The target was a BrnT family toxin from Hyphomicrobiales.

Target sequence: MYFEWDEHKRLRNLEIHLIDFEDAARVFDAPYLKMRSDRGEETRFVAIGVLKGIEIAVVYTERQEACRIISARRARVNERTEYHEALKGSASERPD

Starting antibody Fv, numbered sequentially along each chain: VH: QVQLVQSGAEVKKPGSSVKVSCKASGYTFTRYFMNWVRQAPGQGLEWIGQIDAYDDKTNYNAKFQGRVTITVDKSTTTAYMELSSLRSEDTAVYFCAGALILNNGVNMLYWGQGTTVTVSS VL: DIQMTQSPSSLSASVGDRVTITCKASQDISKYLAWYQQKPGKAPKFLIYYANIRLWGVPDRFSGSGSGTDFTLTISSLQPEDFATYFCQQNYNTPYTFGQGTKLEIK

In silico complex, binder last:
């Protein structure tokens, strides 16, 4: 997977959210949940995954062979819950 | 807690149609693909098709193209699969399966209990 | 359509055995391969996706590996609750397709 971004957005995201897009890209190397989050005509996605022990949300678009990162922030409570439920699957039916 | 509850068993004659429902709860319905998969007695699993509840876009297995319609009702969080021109070979258990995208693949994480459809004269 | 071929079709093993099930794709599917467990009268249960990622509740004795066309599911120490039919499934392209299944029976 190949990554790109607007450098001004990268610097602003680092300032506001304390997350560098270069680090956020590592979310795609581990288990992550992908969701649609379109904005107008633009197809957008949110990836929920873990960066250095913290669940983050990465907003991105897909260009042919590249993932274009738009923003990265700490995942909200409901997003963290959805991520954990997805990775648990049906396992909650089993004894500890 | 995600739960998919399907409509009850059906007995149908050849040439008729069947419509199976799948009521979803415990998740944000528009984030999921609803898939339909069938299993004939003693046989493996066969994917029928899916609908993206986000935009209602469908994708059908070509084997069923022209005979299958998959729909959703977002107000009741219910998916439907209608199969027409039934034959005895369509006798199977029909499952709905809720899928999420994990690591860029559509993954059928949650399954309904199955609906038995028997096609006989 | 991408065809998925499992082997063996059935297998008998004892509790504690190491069991390996293979799955071959008719074309390169990268790592877009999932494994399911199905017990009689039940819906399939999702175990592994992206060839090797276990859901959190799936016991460590289950492991998946492979990429491209050749994939394996290994159960390192078979337990009584593991007898079931196992299916691989590609989710690289529609139509999504399943292997024919491997029935695992306890000796």
């Amino acid at each position: 997977m190949y990554f790109e971004w607007d450098e001004h957005k990268r610097l602003r995201n680092l300032e506001i959210h304390l997350i560098d897009f270069e680090d956020a890209a590592r979310v795609f190397d581990a288990p992550y949940l992908k969701m649609r989050s379109d904005r107008g005509e633009e197809t957008r996605f949110v990836a929920i995954g873990v960066l250095k022990g913290i669940e983050i949300a990465v907003v991105y678009t897909e260009r042919q062979e590249a993932c274009r990162i738009i923003s990265a922030r700490r995942a909200r409570v409901n997003e963290r819950t959805e991520y954990h439920e997805a990775l648990k699957g049906s396992a909650s039916e089993r004894p500890d | 807690q995600v739960q998919l509850v399907q409509s009850g068993a059906e007995v149908k004659k050849p040439g008729s149609s069947v419509k199976v429902s799948c009521k979803a709860s415990g998740y944000t319905f528009t984030r999921y693909f609803m898939n339909w998969v069938r299993q004939a007695p003693g046989q493996g699993l066969e994917w029928i098709g899916q609908i993206d509840a986000y935009d209602d876009k469908t994708n059908y297995n070509a084997k069923f193209q022209g005979r299958v319609t998959i729909t959703v009702d977002k107000s009741t969080t219910t998916a439907y699969m209608e199969l027409s021109s039934l034959r005895s070979e369509d006798t199977a258990v029909y499952f709905c399966a809720g899928a999420l995208i994990l690591n860029n693949g559509v993954n059928m994480l949650y399954w309904g209990q199955g609906t038995t459809v028997t096609v006989s004269s | 359509d991408i065809q998925m071929t499992q082997s063996p079709s059935s297998l008998s093993a004892s509790v504690g055995d190491r069991v390996t099930i293979t799955c071959k794709a008719s074309q390169d599917i990268s790592k877009y391969l999932a494994w399911y467990q199905q017990k009689p009268g039940k819906a399939p249960k999702f175990l592994i996706y992206y060839a090797n990622i276990r859901l959190w509740g799936v016991p460590d004795r289950f492991s998946g590996s492979g990429s491209g066309t050749d994939f394996t599911l290994t159960i390192s120490s078979l337990q009584p609750e593991d007898f079931a039919t196992y299916f691989c499934q590609q989710n690289y392209n529609t139509p999504y397709t399943f292997g024919q299944g491997t029935k695992l029976e306890i000796k």

Nothing was measured: all structures and outcomes here came from computational prediction.

## Candidate 1: VL Tyr49Met/Leu55Tyr

With VL Tyr49Met/Leu55Tyr, the complex was predicted to form less readily, and the starting design remained the incumbent. Methionine at framework position 49 still lay against target Leu87, but tyrosine at position 55 in CDR-L2 met Ala86 instead of Leu87. Elsewhere, VH lost contacts with target Glu82 and Asp38. The ring may have fitted poorly in the leucine's place, although the two edits were not separated.

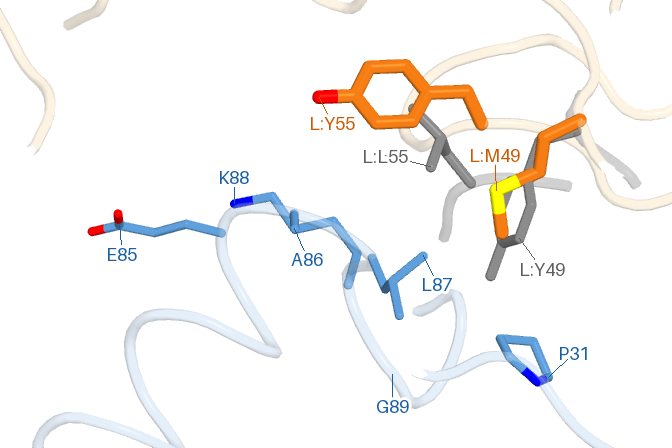
VL Tyr49Met/Leu55Tyr near target Pro31, Ala86 and Leu87, with old side chains in gray, new ones in orange and target residues in blue. Dashes in these pictures mark polar contacts in a single prediction; the description keeps to bonds found in a majority of the models.

## Candidate 2: VH Leu109Thr

The VH Leu109Thr variant was modelled to bind better and became the incumbent. In CDR-H3, leucine had rested on target Ala86, which the smaller, more polar threonine only grazed. VH Tyr110 moved its hydrogen bond from the backbone of target Glu85 to that of Ala86. Target Glu82 gained hydrogen bonds from VH Tyr32 and the VH Thr28 backbone but lost its salt bridge with VH Arg31. The benefit may therefore have been indirect.

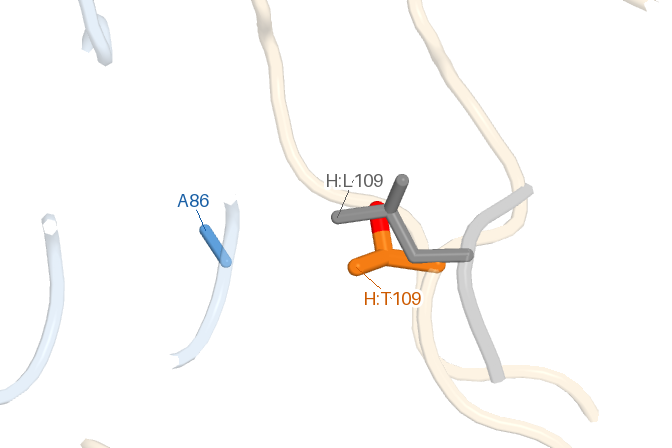
VH Leu109Thr beside target Ala86.

## Candidate 3: VL Leu55Phe

For VL Leu55Phe, predicted affinity declined sharply, and the edit was dropped. Leucine had contacted target Leu87 and Gly89, whereas phenylalanine settled on Ala86. The binding pose shifted, and VL Tyr49 also came away from target Leu87. Both aromatic replacements at position 55 thus lost Leu87, suggesting that this spot suited a compact, branched side chain.

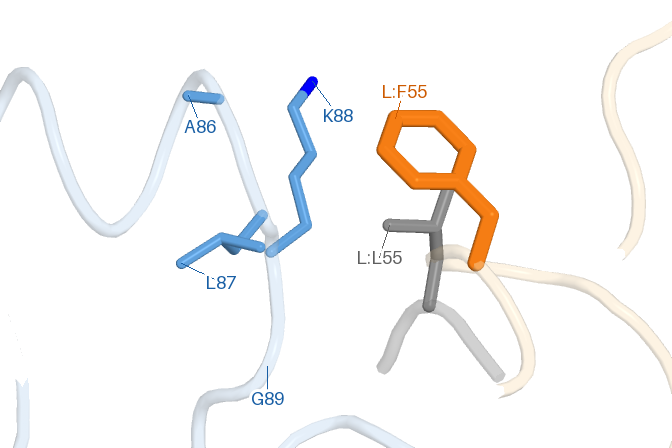
VL Leu55Phe with target Ala86, Leu87, Lys88 and Gly89.

## Candidate 4: VH Leu100Gly

Following VH Leu100Gly, predicted binding was greatly reduced, so the incumbent stayed. This CDR-H3 leucine had spanned target Leu33, on a strand, and Ala86, on a helix. The variant could not be placed reliably on the target, leaving its contacts unknown. Glycine plausibly removed a hydrophobic bridge while also loosening the loop.

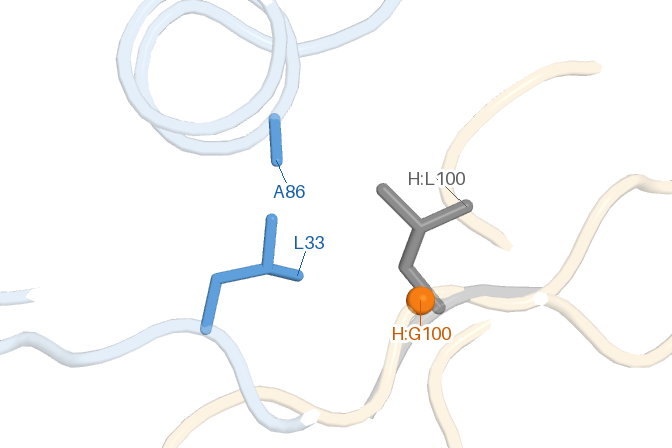
VH Leu100Gly with target Leu33 and Ala86.

## Candidate 5: VH Asn103Gly

In the predictions, VH Asn103Gly looked like a much worse binder than the incumbent and was discarded. The CDR-H3 asparagine had lain against target Pro31 and Tyr32, its side chain hydrogen bonding to the backbone of Ala30 and Tyr32. Glycine kept only the main-chain bond to target Tyr32. That bond alone apparently could not make up for the missing side chain and added flexibility.

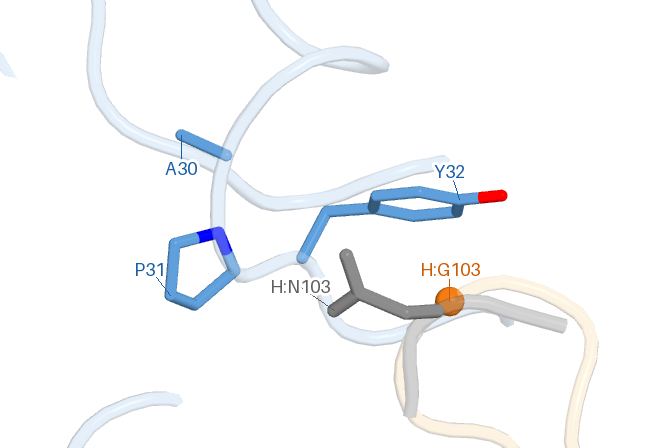
VH Asn103Gly with target Ala30, Pro31 and Tyr32.

## Candidate 6: VH Arg31Asn

With VH Arg31Asn, the complex was expected to form less readily, and arginine was retained. Both residues at this CDR-H1 position contacted target Met35, but only arginine hydrogen bonded to the backbone of target Arg36. Asparagine was probably too short to reach, and it also removed a positive charge near target Glu82.

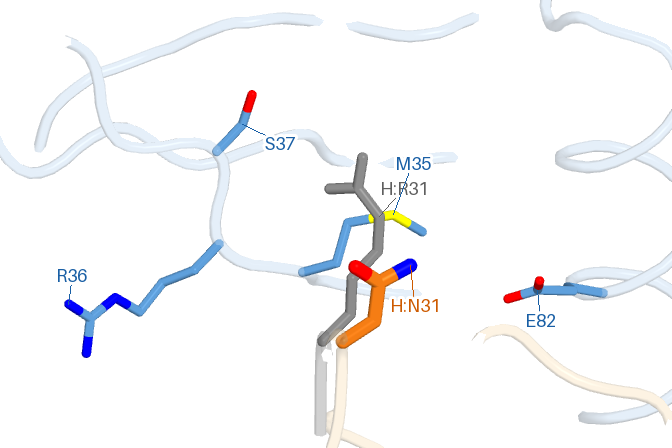
VH Arg31Asn with target Met35, Arg36, Ser37 and Glu82.

## Candidate 7: VH Tyr32Phe

The VH Tyr32Phe variant was computed to bind better, and the edit was carried forward. The CDR-H1 tyrosine had touched target Met35 and hydrogen bonded to Glu82, while phenylalanine made no consistent target contact. However, VH Arg31 regained its salt bridge with target Glu82, and VH Tyr27 packed against the same glutamate. Removing the hydroxyl may have freed Glu82 for a charged partner.

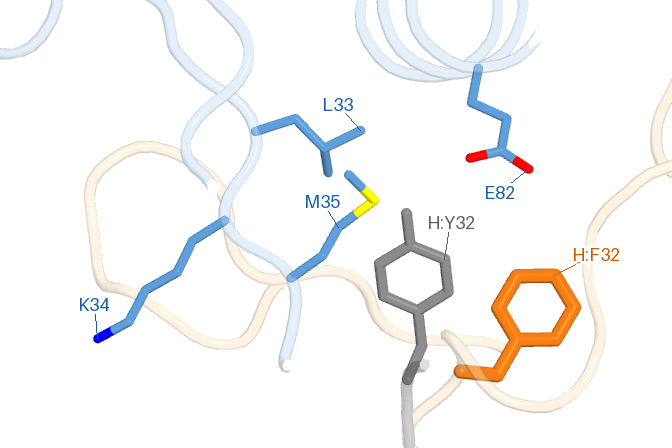
VH Tyr32Phe with target Leu33, Lys34, Met35 and Glu82.

## Candidate 8: VH Leu100Lys/Tyr110Leu

For VH Leu100Lys/Tyr110Leu, modelled affinity fell steeply, and neither CDR-H3 edit was kept. Lysine still reached target Leu33 and Ala86, but brought a charge to a nonpolar patch. Leucine at 110 lost the tyrosine's hydrogen bonds to the backbone of target Glu85 and Ala86 and merely brushed Ser90. Either change could have been costly, and their effects could not be told apart.

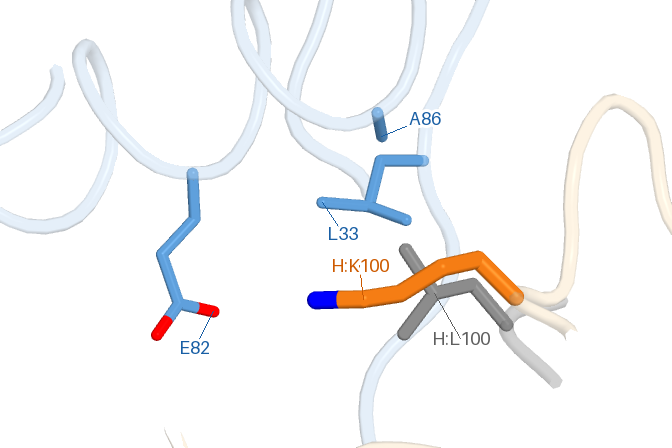
VH Leu100Lys with target Leu33, Glu82 and Ala86.

## Candidate 9: VH Tyr32 position and VL Ile53 position

Following VH Phe32Met/VL Ile53Phe, predicted binding was enhanced, and this candidate became the incumbent. In CDR-L2, isoleucine had scarcely reached target Pro31, whereas phenylalanine covered both Ala30 and Pro31. VH Met32, like the phenylalanine it replaced, had no stable target contact, though nearby VH Tyr27 gained a hydrogen bond to the backbone of target Glu82 and packing on Glu85. Aromatic rings often sit well against proline, which offered one explanation, but neither edit was tested alone.

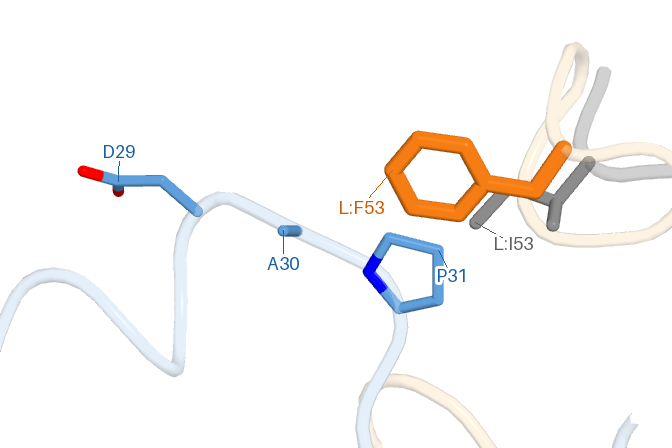
VL Ile53Phe with target Asp29, Ala30 and Pro31.

## Candidate 10: VH Thr109Ile

As modelled, VH Thr109Ile looked like neither a better nor a worse binder than the incumbent, so threonine stayed. It had only skimmed target Ala86, Gly89 and Ser90, while isoleucine packed against Gly89. VH Leu102 gained contact with target Leu87, but VH Asp52 lost its salt bridge to target Arg36. These changes may have cancelled out.

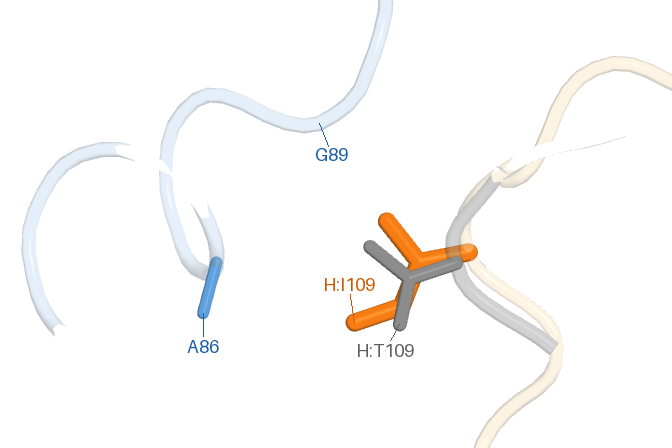
VH Thr109Ile with target Ala86 and Gly89.

## Candidate 11: VL Trp56Leu

With VL Trp56Leu, the complex was predicted to form about as readily, and the incumbent stood. Leucine gave up the tryptophan's contact with target His84 but preserved the packing on Leu87 and Lys88 and the main-chain hydrogen bond with Leu87. The large ring therefore seemed dispensable at this CDR-L2 position when a smaller hydrophobic group took its place.

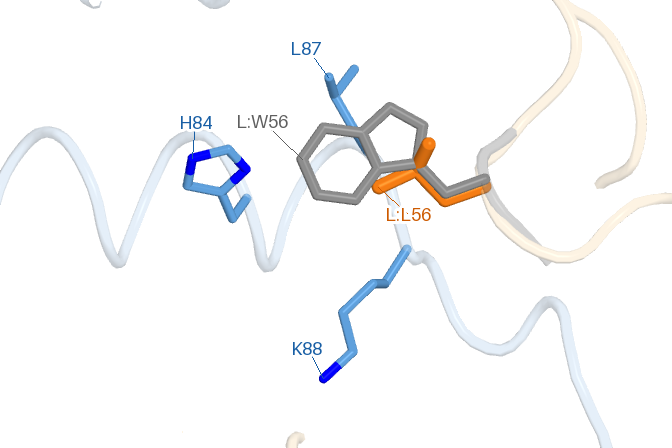
VL Trp56Leu with target His84, Leu87 and Lys88.

## Candidate 12: VH Asn103Met

The VH Asn103Met variant was computed to bind about the same and was not adopted. Methionine lacked the asparagine's side-chain hydrogen bonds, but lay along target Ala30, Pro31 and Tyr32 and kept the main-chain bond to Tyr32. Set beside the glycine result, this suggested that the position needed a side chain to cover the target loop, though not necessarily a polar one.

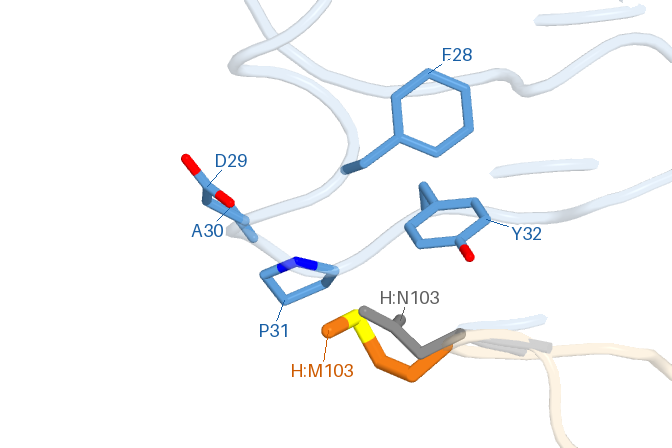
VH Asn103Met beside target residues Phe28 to Tyr32.

## Candidate 13: VH Arg31Lys/Ile101Pro

For VH Arg31Lys/Ile101Pro, expected affinity declined greatly, and both edits were discarded. Arginine had contacted target Met35 and formed a salt bridge with Glu82, while the CDR-H3 isoleucine had packed against target Lys34 and hydrogen bonded with it, backbone to backbone. No dependable structure of the new complex emerged. Proline lacks an amide hydrogen and restricts the backbone, so it may have disrupted that pairing, although the lysine could also have contributed.

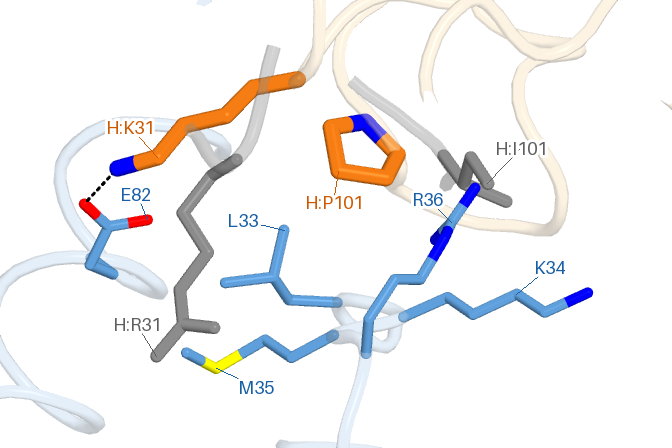
VH Arg31Lys/Ile101Pro with target Lys34, Met35, Arg36 and Glu82.

## Candidate 14: VH Tyr27Phe

Following VH Tyr27Phe, predicted binding was essentially unaltered, and tyrosine was retained. The CDR-H1 ring still rested on target Glu82 and Glu85, losing only its hydrogen bond to the Glu82 backbone. The hydroxyl appeared to add little, perhaps because water could serve the same role.

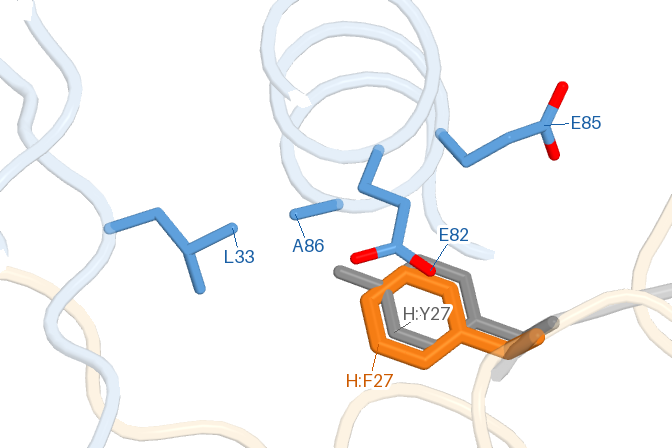
VH Tyr27Phe with target Leu33, Glu82, Glu85 and Ala86.

## Candidate 15: VH Leu102Met

In the predictions, VH Leu102Met looked like a far worse binder than the incumbent and was dropped. The CDR-H3 leucine had sat on target Leu33, and methionine extended to Pro31 and Tyr32 as well. Meanwhile, VH Tyr110 lost its hydrogen bond to target Ala86, and VL Tyr49 left target Leu87. Despite touching more of the target, the longer, unbranched side chain may have disturbed the surrounding fit.

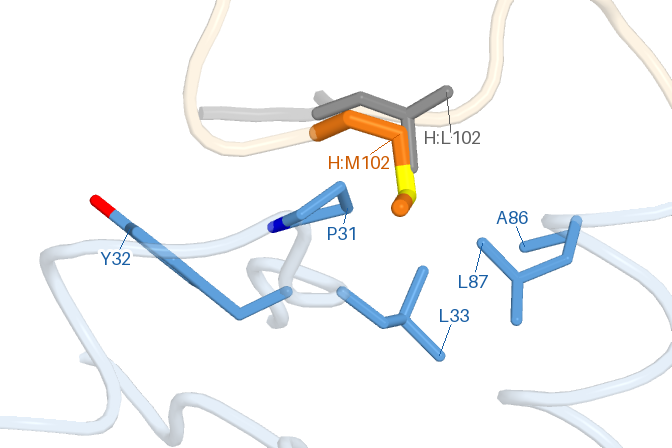
VH Leu102Met with target Pro31, Tyr32, Leu33, Ala86 and Leu87.

## Candidate 16: VL Tyr49Phe

With VL Tyr49Phe, the complex was expected to form about as readily, leaving the incumbent in place. Phenylalanine kept the contact with target Leu87 and added Pro31. Elsewhere, VL Trp56 gained packing on target Tyr83, and VH Tyr54 lost a hydrogen bond to target Asp38. The ring seemed sufficient without its hydroxyl.

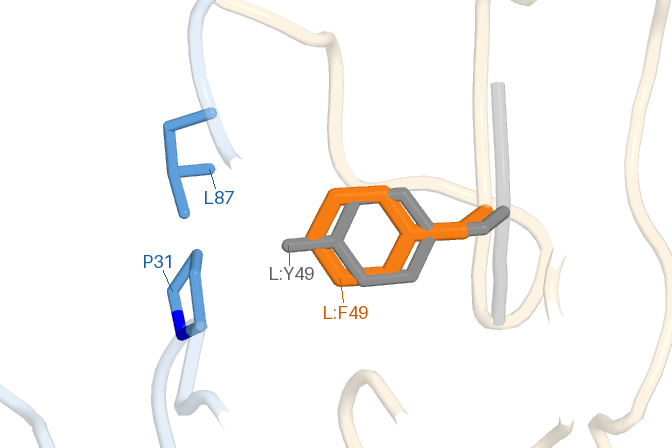
VL Tyr49Phe with target Pro31 and Leu87.

## Candidate 17: VL Tyr49Arg

The VL Tyr49Arg variant was modelled to bind much worse and was not kept. Arginine lost the tyrosine's packing on target Leu87 and made only glancing contact with Pro31. VL Phe53 also parted from target Ala30, and VH Tyr27 lost contacts with the target helix. A flexible, charged side chain probably suited this hydrophobic surface poorly.

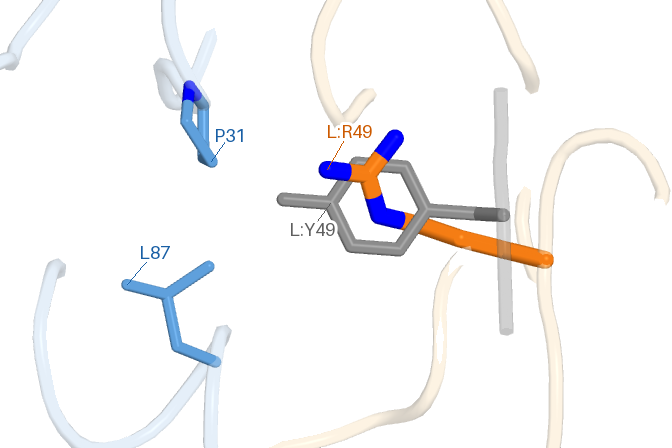
VL Tyr49Arg with target Pro31 and Leu87.

## The resulting design

Candidate 9 was the best overall, with far better predicted binding than the start and a confidently modelled interface. It differed from the start by VH Tyr32Met/Leu109Thr and VL Ile53Phe.

Final sequence: VH: QVQLVQSGAEVKKPGSSVKVSCKASGYTFTRMFMNWVRQAPGQGLEWIGQIDAYDDKTNYNAKFQGRVTITVDKSTTTAYMELSSLRSEDTAVYFCAGALILNNGVNMTYWGQGTTVTVSS VL: DIQMTQSPSSLSASVGDRVTITCKASQDISKYLAWYQQKPGKAPKFLIYYANFRLWGVPDRFSGSGSGTDFTLTISSLQPEDFATYFCQQNYNTPYTFGQGTKLEIK

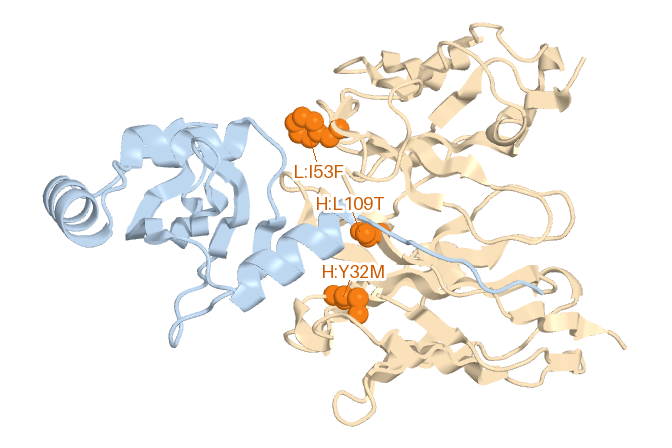
The whole final complex, with the target in pale blue, the binder in pale orange and side chains that differ from the start as orange spheres.

## What the predictions favored

Along the target segment from Ala30 to Lys34, the predictions favored a CDR-H3 that combined backbone pairing, through VH 101 and 103, with closely fitting side chains. That meant leucine at VH 100 and 102, and asparagine or methionine at VH 103. Around target Leu87, they favored an aromatic ring at VL 49, leucine at VL 55, and tryptophan or leucine at VL 56. The best design also set VL Phe53 against target Ala30 and Pro31.

Polar contacts accompanied this packing. Arginine was preferred to asparagine at VH 31, near target Glu82, and nonpolar residues at VH 32 did well without steady contact. VH Tyr110 hydrogen bonded to the target helix backbone, while VH 27 accepted tyrosine or phenylalanine and VH 109 threonine or isoleucine. VH Asp52 and Asp55 paired with target Arg36, although neither was varied.

The predictions disfavored glycine at VH 100 or 103, methionine at VH 102, aromatic rings at VL 55 and arginine at VL 49. Lysine at VH 100, leucine at VH 110 and proline at VH 101 also looked risky, on the weaker evidence of paired edits.